The target is an archaeal Lrp/AsnC family transcriptional regulator.

Target sequence: MGQVFGGFITAVIGLKVDTGHIDNIARLLRESPNVEDLFLVTGDLDLILKVKFLNYKDLKEFILEKVGKLEGIQDTSTMIVVAPYKERGVMLSEK

Starting minibinder sequence: SPSSEFWIIVLLEGPDAVPALKFAFDIAAPLTGTEEVSEEEVEELAKKYEGKIVTIKIHGNHVEITVTDPDEAEEEEQ

Here is the predicted structure of the unmutated complex.
Amino acid sequence: MGQVFGGFITAVIGLKVDTGHIDNIARLLRESPNVEDLFLVTGDLDLILKVKFLNYKDLKEFILEKVGKLEGIQDTSTMIVVAPYKERGVMLSEK
Amino acid sequence: SPSSEFWIIVLLEGPDAVPALKFAFDIAAPLTGTEEVSEEEVEELAKKYEGKIVTIKIHGNHVEITVTDPDEAEEEEQ
């Protein structure tokens, strides 16, 4: 049988941002080691990022102290990943 | 929209339900200036709404909490 070792909390965060702040916000967020992916997207949101943390305390601090302190953020949407079925083209879960 | 909004969406299923719900309330408290929800209360809510999606929307000083059934999230709007 396989063993499960400690895992990460994965969250997908959507941001709606003032037009003039997009590049600065992206530059600051891309420097965080917990941000695995960061995309400028079309639609109702502007930036989408996938983040990984070892615990909810650190995720909370990122949202409140890093993202929440950025100038130009209109809306923040945080979705906790329940099951990572496939990441970077690799299947991870069989359900 | 001219005002800032925070949205936190969690599924209350499995062993991560209590930690995820606590996380959502722990974000809401400082943003609204309200007291933290106790772990005992979070545990009760996670059991009561097991299998449901909890959406916490924070706008200004206000918190809206919506509990929806994942199966019923696809129902037509009236």

All structures and binding effects here are computed predictions, not measurements.

Problem: Is the binder substitution pair F6Y and F23H harmful or helpful to the complex?

Solution: Very harmful, by prediction. In the starting binder, F6 on the first strand touches target I63 and T76, while F23 on the first helix nestles among target Y56, L59, K60, I63, T78 and I80. The variant cannot be placed reliably. More polar rings may suit this largely hydrophobic surface poorly.

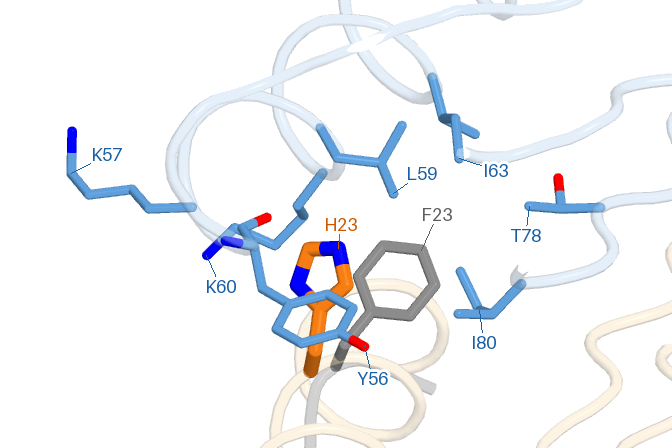
F23H is overlaid on the starting pose near target Y56, L59 and I63, with the old side chain gray, the new orange and target residues blue. The close-ups each come from a single predicted structure, whose polar contacts are dashed; some don't hold up in repeat predictions, and the text doesn't count them.

Problem: Determine whether the I9L, F23M variant retains, exceeds or falls short of the starting design's binding.

Solution: Its predicted binding falls short. Binder I9, on the first strand, shares a backbone hydrogen bond with target T78 and leans against M79. The variant's position is uncertain, but both substitutions stay hydrophobic, suggesting that shape also matters.

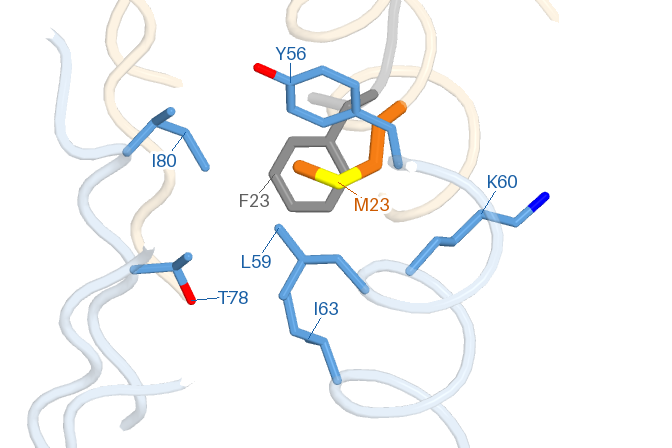
F23M is shown among target Y56, I63 and I80.

Problem: True or false: relative to the starting design, V10Y would favor binding.

Solution: False; it is predicted to disfavor binding strongly. Binder V10 only grazes target I80, yet tyrosine leaves no dependable binding arrangement. The larger ring may crowd the strand against the target.

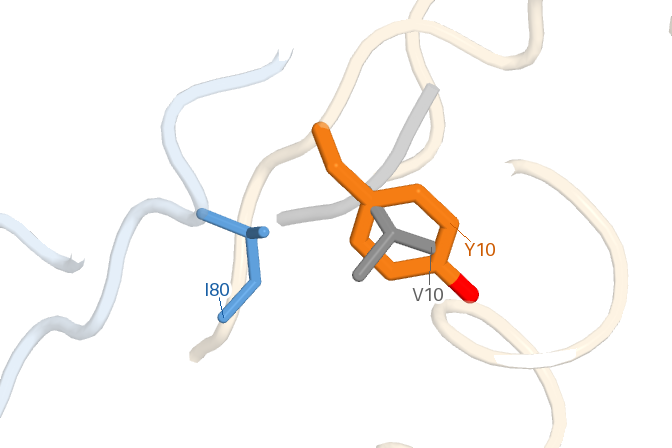
V10Y is shown beside target I80.

Problem: Summarise the binding consequence of F23E.

Solution: Greatly reduced predicted binding. No convincing complex emerges, probably because a charged carboxylate is costly to bury in the hydrophobic pocket that holds binder F23.

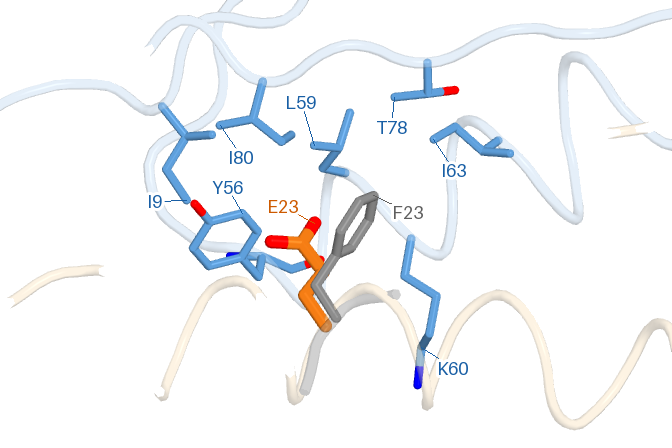
F23E is overlaid on the starting pose near target L59, I63 and I80.

Problem: Is I9N with V10W harmful or helpful to the complex?

Solution: Very harmful, as modelled. The new contacts are uncertain. Asparagine may give up the nonpolar contact with target M79 and weaken the binder's strand, while tryptophan may be too bulky beside target I80.

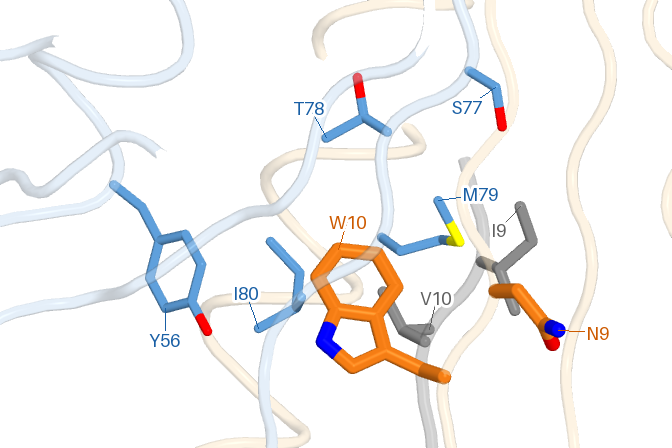
I9N and V10W are overlaid on the starting pose near target T78, M79 and I80.

Problem: Does E5R with F23Y retain, exceed or fall short of the starting design's binding?

Solution: It is expected to fall short. Binder E5 pairs its backbone with target Q74 and T76, close to the similarly charged D75. Arginine should suit that neighbor, so suspicion falls on the hydroxyl added at binder position 23, though there is no trustworthy pose to check.

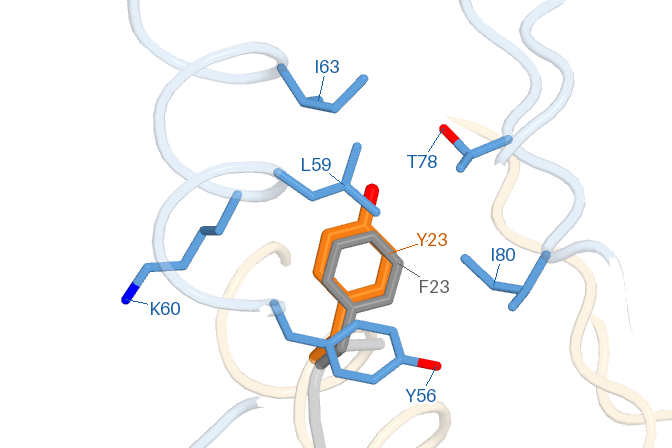
F23Y is shown among target Y56, L59 and I63.

Problem: True or false: relative to the starting design, S4A with W7K would favor binding.

Solution: True, by a large predicted margin. In the binder's opening loop, A4 rests against target I73, which serine only brushed. Binder K7 keeps tryptophan's backbone bonds to target T76 and T78 and its contact with S77. Binder F6 also reaches target G68, while binder E5 loses a hydrogen bond to target D75.

Alanine may pack better, and lysine may suit the polar surroundings, but their contributions cannot be separated. Both carry forward in the current lead.

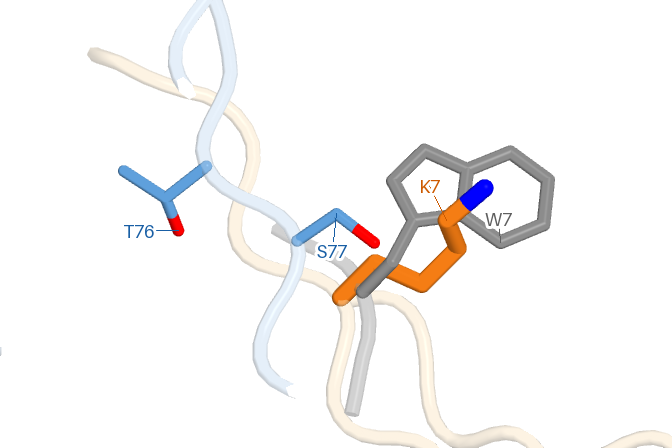
W7K is shown beside target T76 and S77.

Problem: Summarise the binding consequence of adding K7F and P19K to the current lead.

Solution: Greatly reduced binding is predicted. Binder position 7 keeps its strand contacts, and helix position 19 still touches target Y56, so the contacts do not explain the loss.

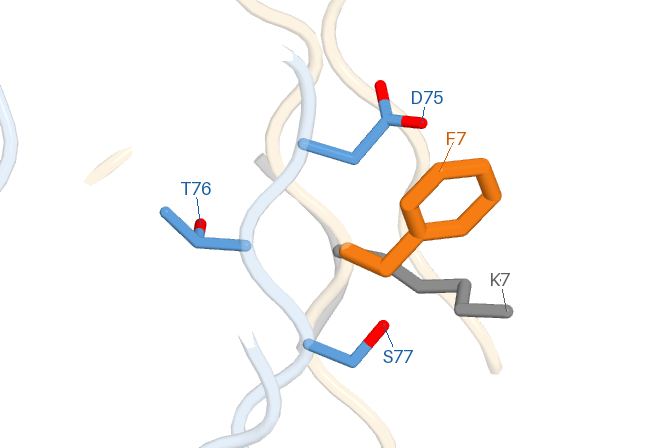
K7F is shown beside target D75, T76 and S77.

Problem: Is F23Y with D26F harmful or helpful to the complex?

Solution: Very harmful in the prediction. Binder D26 lies on the helix, in slight contact with target K60, and the variant has no reliable placement. Burying a hydroxyl or removing an acid near that lysine could each contribute.

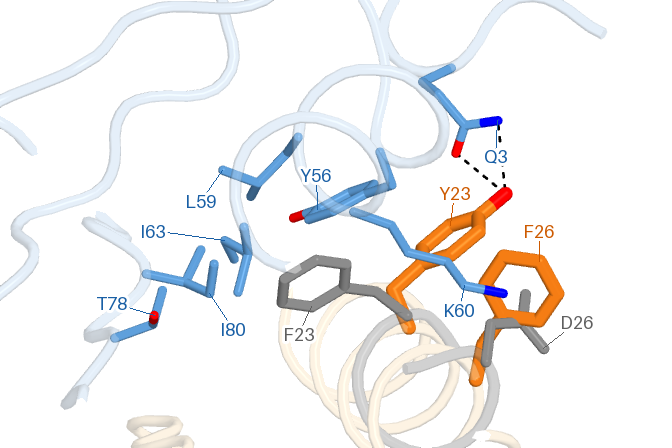
F23Y and D26F are shown near target Y56, K60 and I63.

Problem: Determine whether D16W with P30Y retains, exceeds or falls short of the current lead's binding.

Solution: Its computed binding falls short. On the binder's helix, D16 hydrogen-bonds to target Y56 and lies against it, whereas W16 merely skims target V82. Binder Y30 meets target L64 more fully than proline does, apparently without making up for that loss.

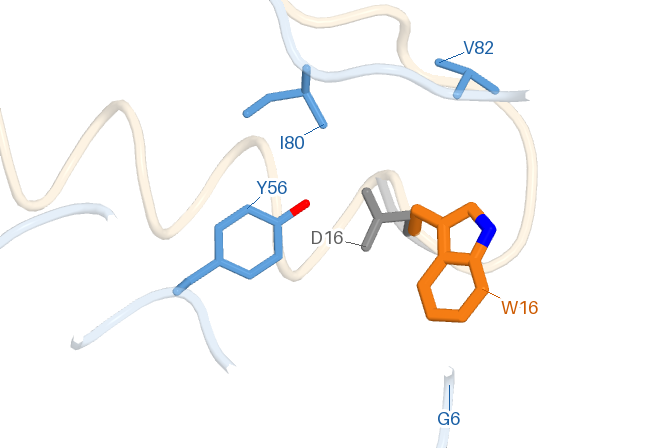
D16W is shown near target Y56 and V82.

Problem: True or false: relative to the current lead, S1R with F23D would favor binding.

Solution: False; it is expected to disfavor binding strongly. Binder S1 only brushes target G72 and I73, and the variant's contacts are unresolved. As with F23E, an acid in the hydrophobic pocket is the likelier cause.

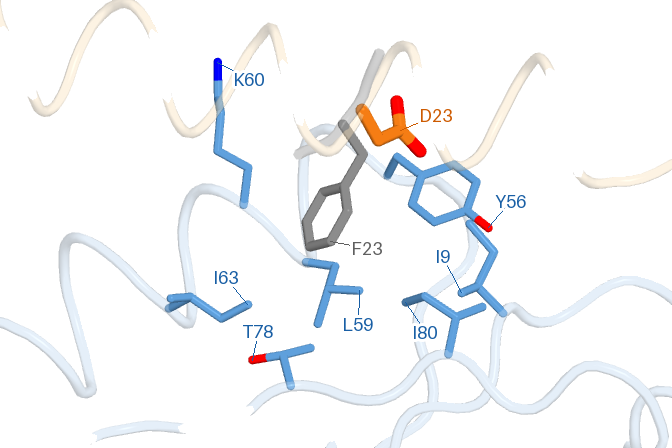
F23D is overlaid on the earlier pose near target L59, I63 and I80.

Problem: Summarise the binding consequence of F6W with F23L.

Solution: Reduced predicted binding. Binder L23 keeps target Y56, L59 and K60 but no longer reaches I63, T78 or I80. Binder W6 keeps target I63 and G68 but loses T76. Leucine may underfill the pocket, although this round does not isolate it.

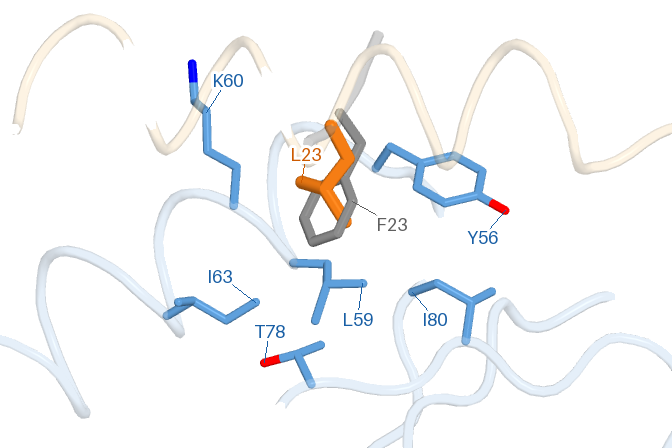
F23L is shown among target Y56, I63, T78 and I80.

Problem: Is P30E harmful or helpful to the complex?

Solution: Helpful, by prediction. Where proline hardly meets target L64, binder E30 lies against it and forms a salt bridge with target K60. These gains seem to outweigh the nearby negative charge of target E65 and a lost contact between binder F23 and target T78. Removing proline may also steady the helix. P30E joins the current lead.

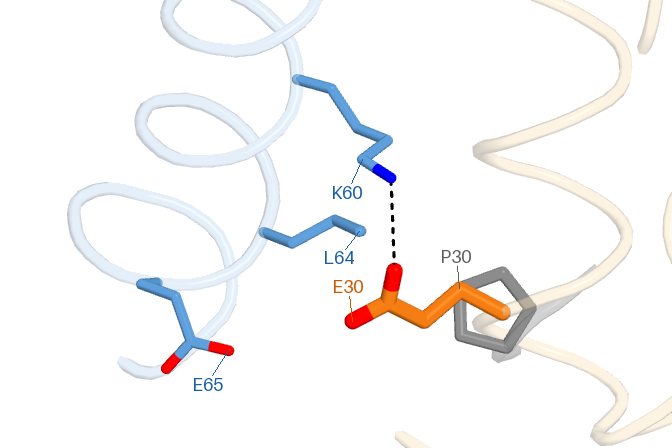
P30E is shown with target K60, L64 and E65.

Problem: Does I9L with F23E retain, exceed or fall short of the current lead's binding?

Solution: It is predicted to fall far short. No credible complex shows whether binder L9 still meets target M79. F23E fares very poorly alone, so burying its charge is probably explanation enough.

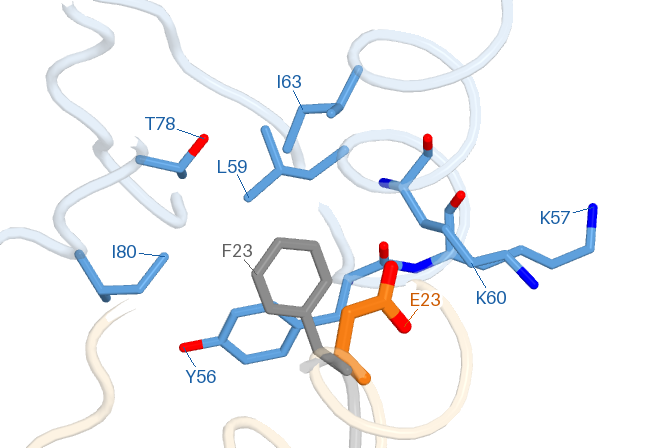
F23E is overlaid on the earlier pose near target Y56, L59 and I63.

Problem: True or false: relative to the current lead, S3E with E5R would favor binding.

Solution: True, as modelled. Binder R5 keeps the backbone bonds to target Q74 and T76 and replaces like-charge proximity to D75 with a salt bridge. Binder E3 just reaches target Q74, where serine had no lasting contact, and binder S1 gains backbone bonds to target G68, K69 and L70. The charge reversal is a plausible cause, though untested alone. Both substitutions enter the current lead.

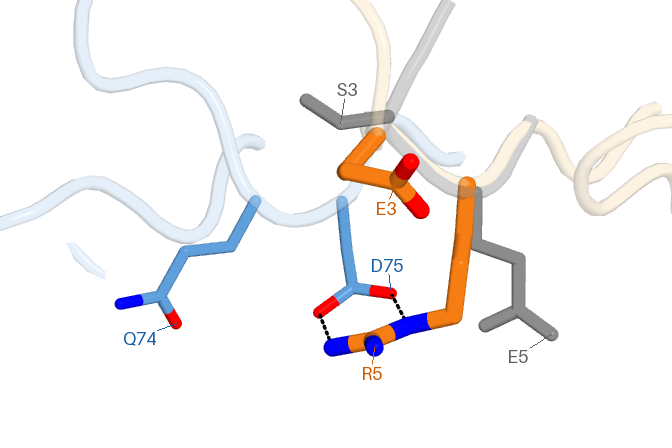
E5R and S3E are shown beside target Q74 and D75.

Problem: Summarise the binding consequence of K7F with F23L.

Solution: Reduced binding is expected. Binder F7 preserves the strand pairing and adds contact with target D75, but binder L23 again misses target I63, T78 and I80. Both the emptier pocket and the loss of a positive charge near target D75 may matter.

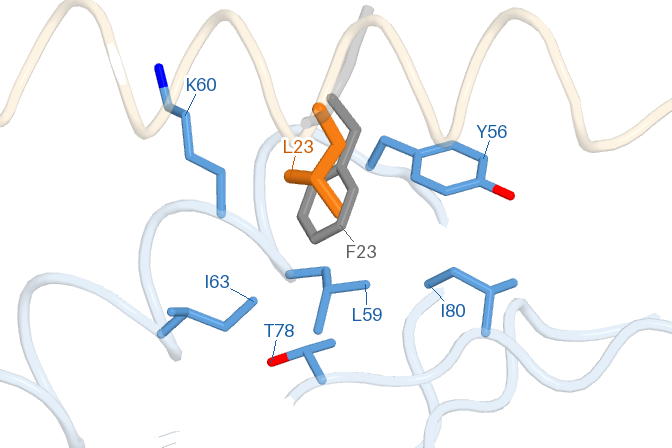
F23L is shown among target L59, I63, T78 and I80.

Problem: Is D16Y harmful or helpful to the complex?

Solution: Harmful, by prediction. Binder Y16 hydrogen-bonds to the backbone of target Q3 and F5 and touches Q3 and V4, but abandons aspartate's hydrogen bond and packing with target Y56. The original interaction appears to be worth more.

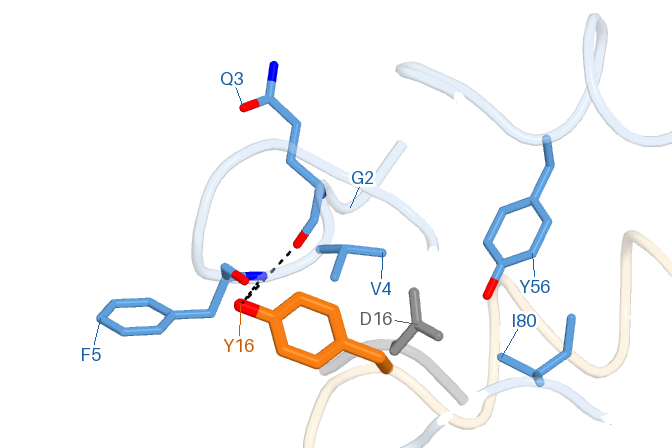
D16Y is shown near target Q3, V4, F5 and Y56.

The best design overall carries S3E, S4A, E5R, W7K and P30E, and ranks far above the start in predicted binding.

Final sequence: SPEARFKIIVLLEGPDAVPALKFAFDIAAELTGTEEVSEEEVEELAKKYEGKIVTIKIHGNHVEITVTDPDEAEEEEQ

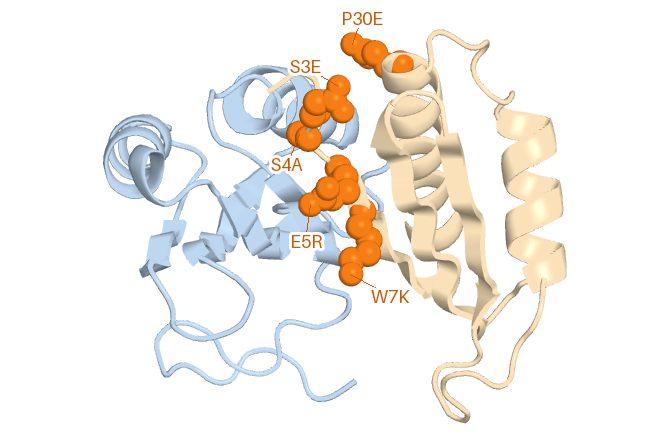
The final complex shows the target in pale blue and the binder in pale orange, with side chains that differ from the start as orange spheres.

The predictions favor a binder strand whose positions 5, 7 and 9 pair with the backbone of target Q74, T76 and T78. Along it, they favor arginine at 5 facing target D75, and lysine at 7 together with alanine at 4, each judged only in paired substitutions. Hydrophobic binder F6, I9 and L11 cover target I63, M79 and V82, respectively.

On the binder's helix, they favor phenylalanine at 23 to span the pocket from target Y56 to I63 and I80; every variant replacing it ranks lower. On either side, they favor aspartate at 16 to bond with target Y56 and glutamate at 30 to pair with target K60. They argue against charged, more polar or smaller side chains at binder position 23, and against bulky aromatics at 10 and 16.